The target is a bacterial Immunity protein 35 domain-containing protein, or possibly one domain of it. The site of interest spans several strands, a neighboring helical stretch and nearby loops. The binder is a nanobody, with three variable loops called CDR1, CDR2 and CDR3.

Target sequence: MNKDELRDRLIKEKISRSLYSLDGGLPDEKLCLDRENGYWFIYYSERGIKTGMINFPTENEACQYIYDQINEIIIDKTNNSRKRS

Starting nanobody: EVQLVESGGGLVQPGGSLRLSCAASGFTFNYNVIIGWVRRAPGKGEELVARIDLSGGATSYADSVKGRFTISADISKNTAYLQMNSLRVEDTAVYYCARGTMAFTKQRNSAGYWGQGTLVTVSS

Computed backbone of the complex, before any changes:
Amino acid sequence: MNKDELRDRLIKEKISRSLYSLDGGLPDEKLCLDRENGYWFIYYSERGIKTGMINFPTENEACQYIYDQINEIIIDKTNNSRKRS
Amino acid sequence: EVQLVESGGGLVQPGGSLRLSCAASGFTFNYNVIIGWVRRAPGKGEELVARIDLSGGATSYADSVKGRFTISADISKNTAYLQMNSLRVEDTAVYYCARGTMAFTKQRNSAGYWGQGTLVTVSS
């Protein structure tokens, strides 16, 4: 899928916009998709810092990766709120 | 059911080495898996000391352990490792293996799955 299809899918699935940015930047506590110099980047942004950066040569690969990560964040939040100890 | 089982903790002298293992079951080490080691020292909060993104093998470390600790994974054994060298008394803690996403960072312990912990004591 491309970025526009990803955006539409996230909206249709009612996934909170607080979890992601598809337009890069340094938003607080968001998983970000950006493009630079012909590569697609995915990183986590918090307190003005990018972490866990990974890149892909294709838009399709990057969009699939961030979609899967967003869904895993939702699952992880559910598990963490139910059981920690 | 997802389970993470740590092993390899124990008592070691300052300057010594230990290797911790984290055996995973209920999921496969593959695409979209991030494994981290989090430690809790007595009277202190949790610290993410090492993290590996299994999608590309990218690693990161806390400044307090950089150059001394190495995280790795053996996908065929579904096991992650933490090699701890040049151990110091301040490394004394319970070490937890955890599975999370890219949101599992130094500032957030947002991992959804945690092991029971293994105690590492560094003492002369």

Residues are numbered sequentially along each chain, not by an antibody scheme. Every structure here is computed, and effects on binding are read from those models rather than measured. The starting nanobody has no reliable placement on the target, and each trial mutates the best design so far and is compared with it.

What happens with Ile34→Leu + Arg108→Ser + Ala111→Ser, one mutation in CDR1 and two in CDR3? The variant comes out behind in the prediction, so the starting design stays. Neither version docks convincingly, which leaves no contacts to explain the difference.

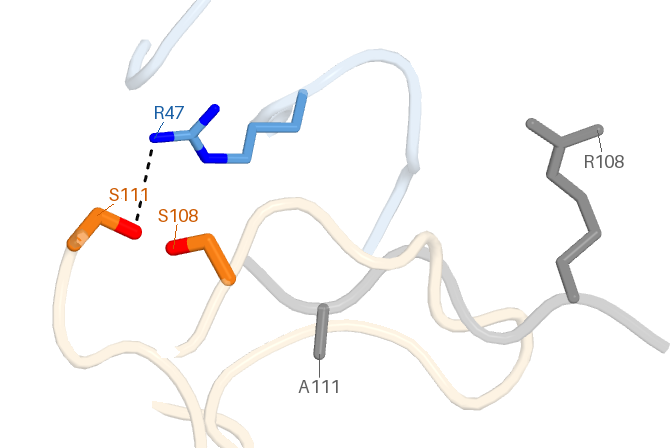
Arg108→Ser + Ala111→Ser with target Arg47, the old binder overlaid on the new pose; old side chains are gray, new ones orange and target residues blue. Only one of the repeated predictions is pictured each time, with dashes for its possible hydrogen bonds; the description keeps to bonds found in a majority of the models.

How does Ser55→Tyr in CDR2 fare? It comes out ahead and is carried forward. The nanobody now takes a defined position, with Tyr55 resting against the target's Ile54, Phe56 and Tyr65. An aromatic ring can cover this hydrophobic patch as a small serine cannot, which probably gives the loop an anchor.

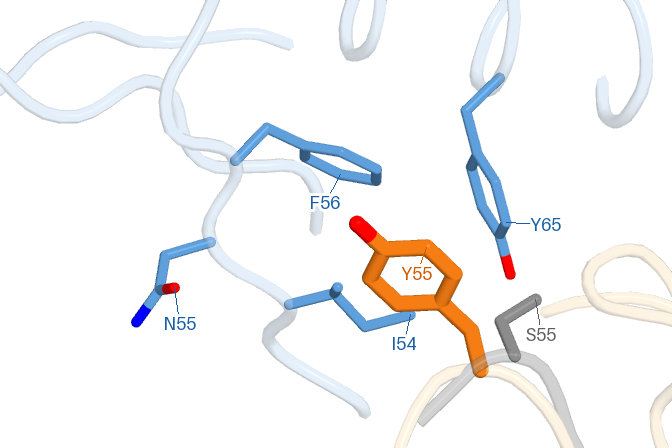
Ser55→Tyr with target Ile54, Asn55, Phe56 and Tyr65.

What about Thr105→Leu in CDR3? This falls far behind. Threonine lies against the target's Tyr44, whereas with leucine the whole complex becomes uncertain. The position may need a smaller side chain, a hydroxyl group, or both.

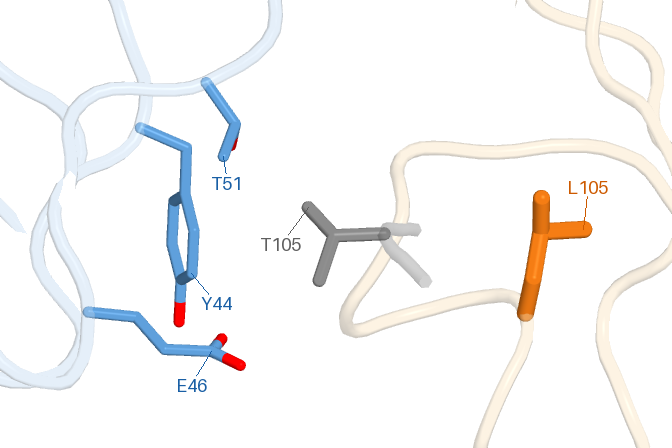
Thr105→Leu overlaid on the earlier pose, with target Tyr44, Glu46 and Thr51.

Where does Gly100→Gln + Gln107→Leu + Arg108→Tyr, all in CDR3, land? Far behind in the prediction, and without a dependable placement. Beforehand, Gly100 grazes the target's Asp76, Gln107 sits against its Glu46, and Arg108 forms a salt bridge with its Glu29. Losing a positive charge beside an acidic surface could be costly, but the trial cannot separate the three mutations.

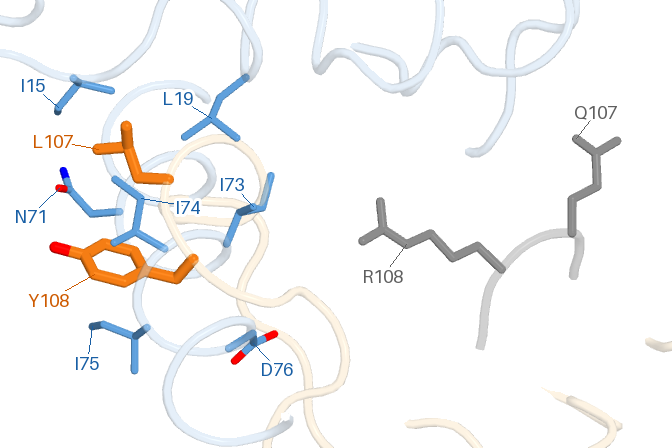
Gln107→Leu + Arg108→Tyr overlaid on the earlier pose, with target residues including Ile73, Ile75 and Asp76.

And Gln107→Tyr on its own? It also comes out far behind. Glutamine meets the target's Glu46, but the tyrosine variant finds no clear docking position. A rigid ring may fit this charged spot less well than a flexible polar chain.

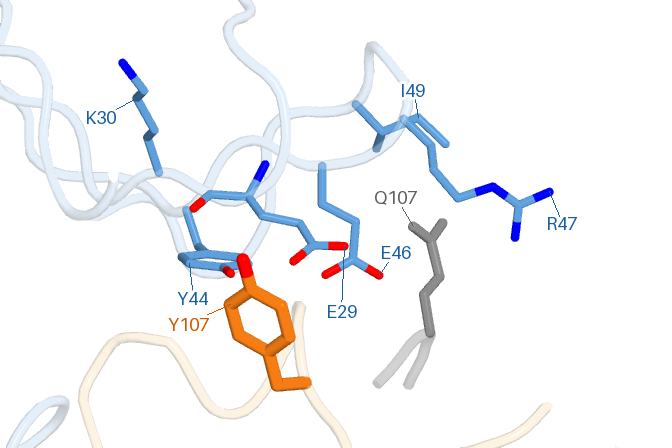
Gln107→Tyr overlaid on the earlier pose, with target residues including Glu29, Glu46 and Arg47.

What does Asp53→Ile do in CDR2? It puts the design far ahead and becomes part of the best design so far. Aspartate only brushes the target's Ile54 and Tyr65, while isoleucine settles onto its Gly52 and Ile54. Elsewhere, the binder's Trp114 gains a contact with target Arg84. Burying a charge against nonpolar groups is costly, so a hydrocarbon side chain plausibly suits this strand much better.

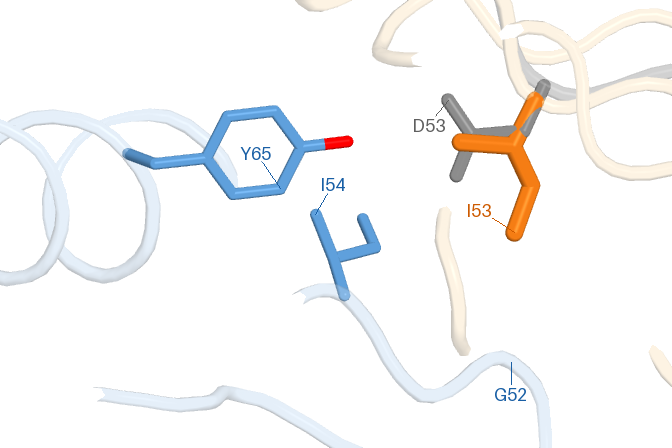
Asp53→Ile with target Gly52, Ile54 and Tyr65.

How does the design respond to Tyr55→Trp + Ala103→Glu + Asn109→Phe, spanning CDR2 and CDR3? It drops far behind, and its position on the target is no longer clear. Tyr55 normally covers the hydrophobic patch, Ala103 touches the target's Tyr44 and Ile73, and Asn109 has no consistent partner. A larger ring at 55 or a charge at 103 could disturb the fit, though neither is tested alone.

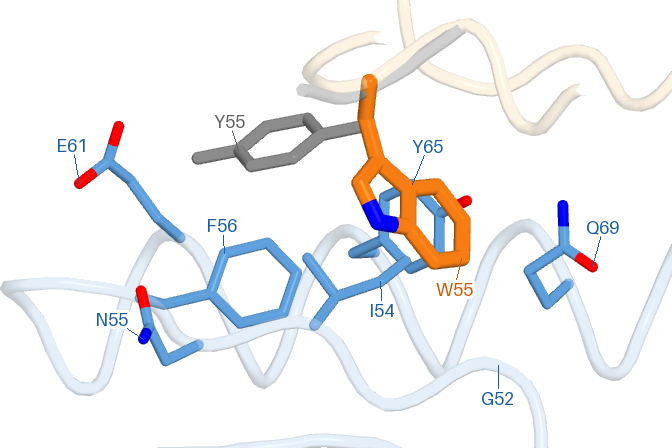
Tyr55→Trp overlaid on the earlier pose, with target residues including Ile54, Phe56 and Tyr65.

What comes of Thr101→Asn in CDR3? The prediction is about level, and threonine stays. Asparagine keeps the contacts with the target's Glu72 and Ile73 and adds a hydrogen bond to its Asp76. Binder Asn109 also gains a backbone hydrogen bond with target Asn80, while binder Thr105 loses its packing against target Glu46. The gains and the loss may simply cancel.

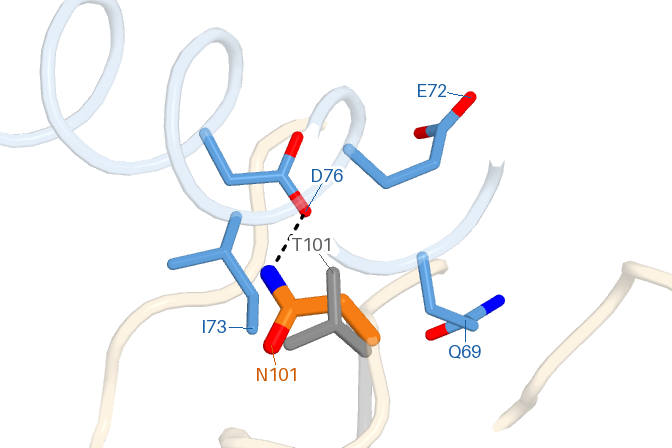
Thr101→Asn with target Gln69, Glu72, Ile73 and Asp76.

Next door, what is the effect of Met102→Thr? The variant comes out far behind. Methionine reaches among the target's Leu31, Ile42, Tyr43, Gly52, Ile54, Tyr65 and Gln69, and makes a backbone hydrogen bond with that glutamine. With threonine, no trustworthy complex emerges. Its short, branched side chain probably leaves this largely hydrophobic pocket unfilled.

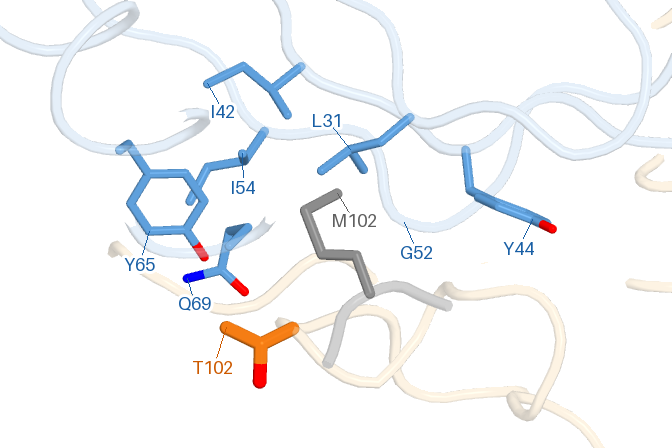
Met102→Thr with target residues including Leu31, Ile42, Ile54 and Gln69.

How does Ala58→Ile in CDR2 compare? It comes out ahead in the prediction and is kept. Alanine makes no lasting contact, but isoleucine reaches the target's Ile54. The added length seems to extend the hydrophobic cluster that the binder's Ile53 and Tyr55 already form around that residue.

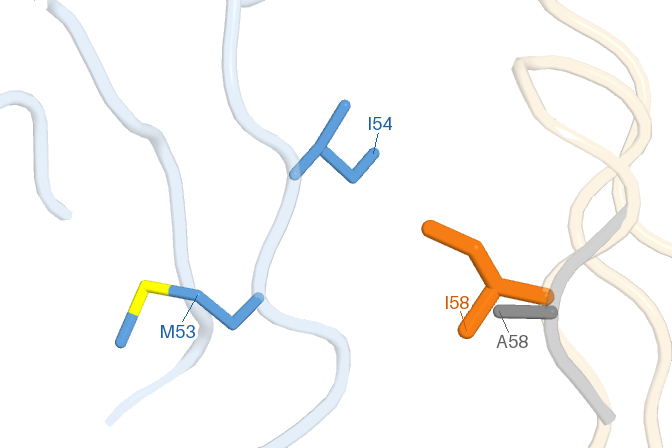
Ala58→Ile with target Met53 and Ile54.

What follows from Ile58→Phe + Thr101→Gln + Gln107→Trp? This combination lands far behind, with no settled docking position. It replaces Ile58 on the target's Ile54, Thr101 on its Glu72 and Ile73, and Gln107, which by now touches its Glu46 and hydrogen-bonds to its Arg47. Tryptophan at 107 recalls the earlier tyrosine there, but all three side chains grow, and any could crowd the interface.

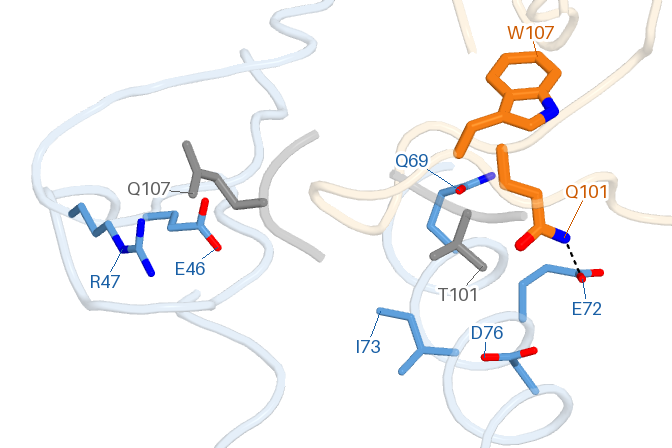
Thr101→Gln + Gln107→Trp with target residues including Glu46, Arg47, Glu72 and Ile73.

What if the mutation is Gln107→Arg? The two designs finish roughly even, so glutamine remains. Arginine still lies against the target's Glu46 and Arg47, and the binder's Arg108 gains packing against target Glu29. However, the hydrogen bond to Arg47 gives way to two positive charges close together, which may offset any attraction to Glu46.

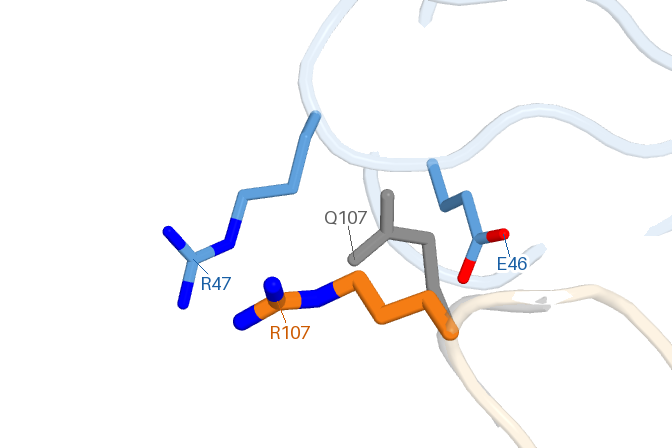
Gln107→Arg with target Glu46 and Arg47.

How does Thr105→Val turn out? It comes out far behind, and the model can no longer place the nanobody with confidence. In the best design so far, Thr105 both touches and hydrogen-bonds to the target's Glu46. Valine has nearly the same shape, with a methyl in place of the hydroxyl. Taken with the leucine result, this suggests that the hydroxyl matters and that small size is not enough.

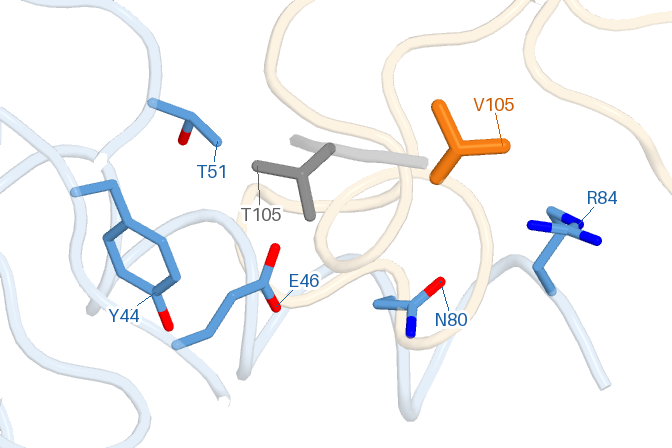
Thr105→Val overlaid on the earlier pose, with target residues including Tyr44, Glu46 and Thr51.

What about Asn32→Ile + Tyr55→Phe + Arg99→Leu, one mutation in each CDR? The prediction puts it far behind, with its docking unresolved. Asn32 had hydrogen-bonded to the target's Gln69, Tyr55 had covered the hydrophobic patch, and Arg99 had formed a salt bridge with target Glu72. Each replacement removes a polar group. Losing the links to the helix is a reasonable explanation, although the individual effects are unknown.

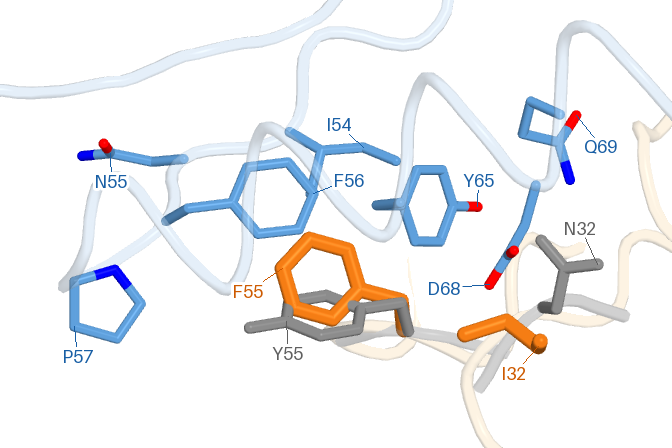
Asn32→Ile + Tyr55→Phe overlaid on the earlier pose, with target residues including Phe56, Tyr65, Asp68 and Gln69.

Where does Met102→Phe leave the design? Behind, so methionine stays. The ring occupies much the same pocket, touching the target's Tyr44 in place of Tyr43, but the backbone hydrogen bond with Gln69 disappears. Binder Thr101 gains a contact with target Asp76, while binder Ile58, Ala103 and Arg108 lose theirs with target Ile54, Ile73 and Tyr44, respectively. The stiff ring appears to fit only by shifting the surrounding interface.

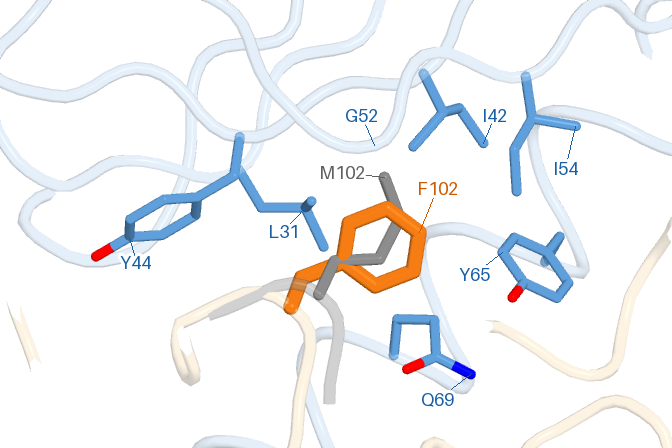
Met102→Phe with target residues including Leu31, Ile42, Tyr44 and Gln69.

What does Gly112→Phe, late in CDR3, bring? It comes out behind in the prediction. Glycine makes a backbone hydrogen bond with the target's Asp76, and phenylalanine trades it for packing against Ile75 and Asp76. The binder's Ser110 picks up a hydrogen bond to Asp76, yet the new contacts apparently do not compensate. Glycine may allow a backbone shape that suits this helix.

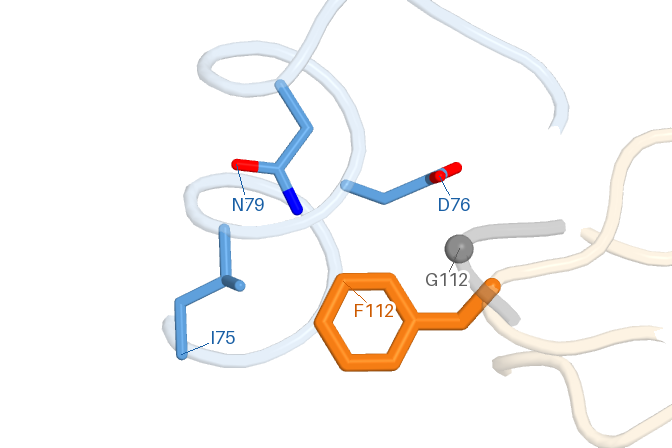
Gly112→Phe with target Ile75, Asp76 and Asn79.

How does Tyr31→Ser + Gln107→Arg + Asn109→Ile, across CDR1 and CDR3, fare? It comes out ahead, and all three mutations are carried forward. Ser31 only skims the target's Tyr65, where tyrosine had rested against it. Arg107 keeps glutamine's contacts with target Glu46 and Arg47, but brings a like charge near Arg47 in place of a hydrogen bond. Position 109 has no regular partner before or after, and binder Arg108 loses its contact with target Tyr44. These contacts do not explain the gain. Since Arg107 alone was about level, the other mutations or the combination presumably matter.

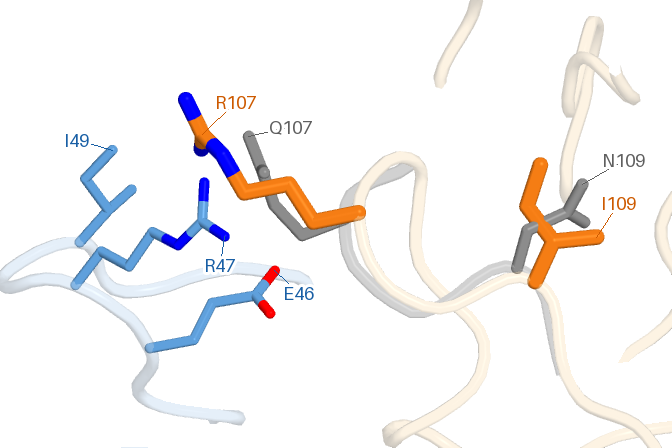
Gln107→Arg + Asn109→Ile with target Glu46, Arg47 and Ile49.

What happens with Met102→Pro? The design falls far behind. Of methionine's partners in the target pocket, proline keeps only Leu31 and Gln69, and the backbone hydrogen bond is gone. Binder Ala103 also loses target Ile73, and binder Gly112 loses its hydrogen bond with target Asp76. Proline is short, lacks a backbone NH and restricts the chain, so it probably both underfills the pocket and distorts the loop.

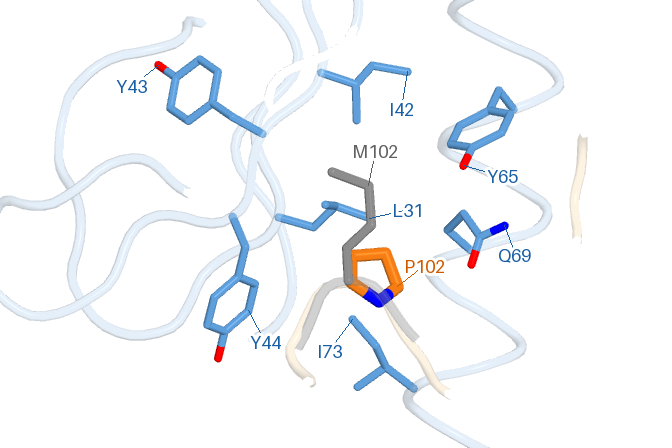
Met102→Pro with target residues including Leu31, Ile42, Gln69 and Ile73.

How does Asn32→Leu + Tyr55→Ile + Thr101→Met compare? It comes out far behind, with no credible placement on the target. Asn32 had made hydrogen bonds with the target's Asp68 and Gln69, Tyr55 had covered its Ile54, Phe56 and Tyr65, and Thr101 had rested on its Glu72 and Ile73. The missing amide, the missing ring or the longer side chain at 101 could each contribute.

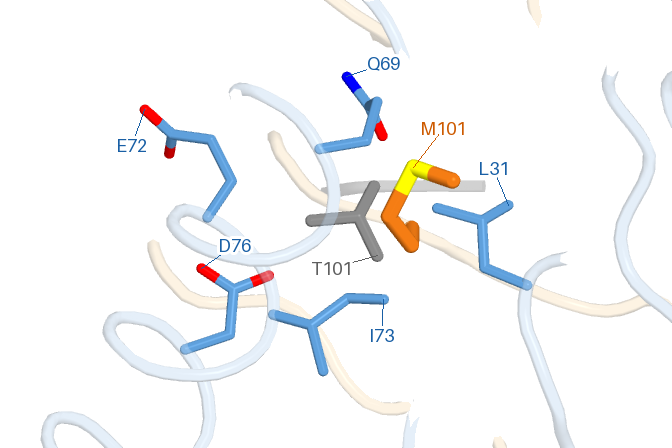
Thr101→Met overlaid on the earlier pose, with target residues including Gln69, Glu72, Ile73 and Asp76.

The best design overall carries Tyr31→Ser + Asp53→Ile + Ser55→Tyr + Ala58→Ile + Gln107→Arg + Asn109→Ile. It comes out far ahead of the start, and its interface is predicted with confidence.

Final nanobody: EVQLVESGGGLVQPGGSLRLSCAASGFTFNSNVIIGWVRRAPGKGEELVARIILYGGITSYADSVKGRFTISADISKNTAYLQMNSLRVEDTAVYYCARGTMAFTKRRISAGYWGQGTLVTVSS

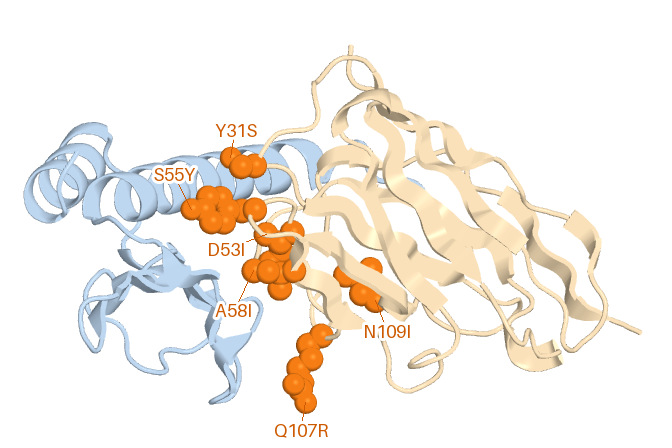
The whole final complex, with the target pale blue, the binder pale orange and side chains that differ from the start as orange spheres.

So what does this target want from a binder? The predictions favor a hydrophobic center. In CDR2, isoleucines at 53 and 58 and tyrosine at 55 gather around the target's Ile54, with the ring also covering its Phe56 and Tyr65. Each improves the prediction as a single mutation. In CDR3, position 102 does best with methionine, long and flexible, reaching between the target's strands and helix. Beside it, the small Thr101 and Ala103 lie against target Ile73, and asparagine is tolerated at 101.

Around that center, the predictions favor polar partners. The clearest cases are the binder's Thr105, hydrogen-bonded to target Glu46, and Gly112, with its backbone bond to target Asp76. Binder position 107 accepts a flexible glutamine or arginine. The modelled interface also pairs binder Asn32 with target Asp68 and Gln69, and binder Arg99 and Arg108 with target Glu72 and Glu29, though these three positions are only mutated in combinations. A further salt bridge, from the nanobody's own framework Glu46 to target Arg84, goes untested.

The predictions argue against a short or rigid side chain at binder position 102, a purely nonpolar one at 105, an aromatic ring at 107 or 112, and aspartate at 53. Added hydrophobic bulk is favored where it meets the patch around target Ile54, while the hydrogen bonds and salt bridges around it are generally best preserved.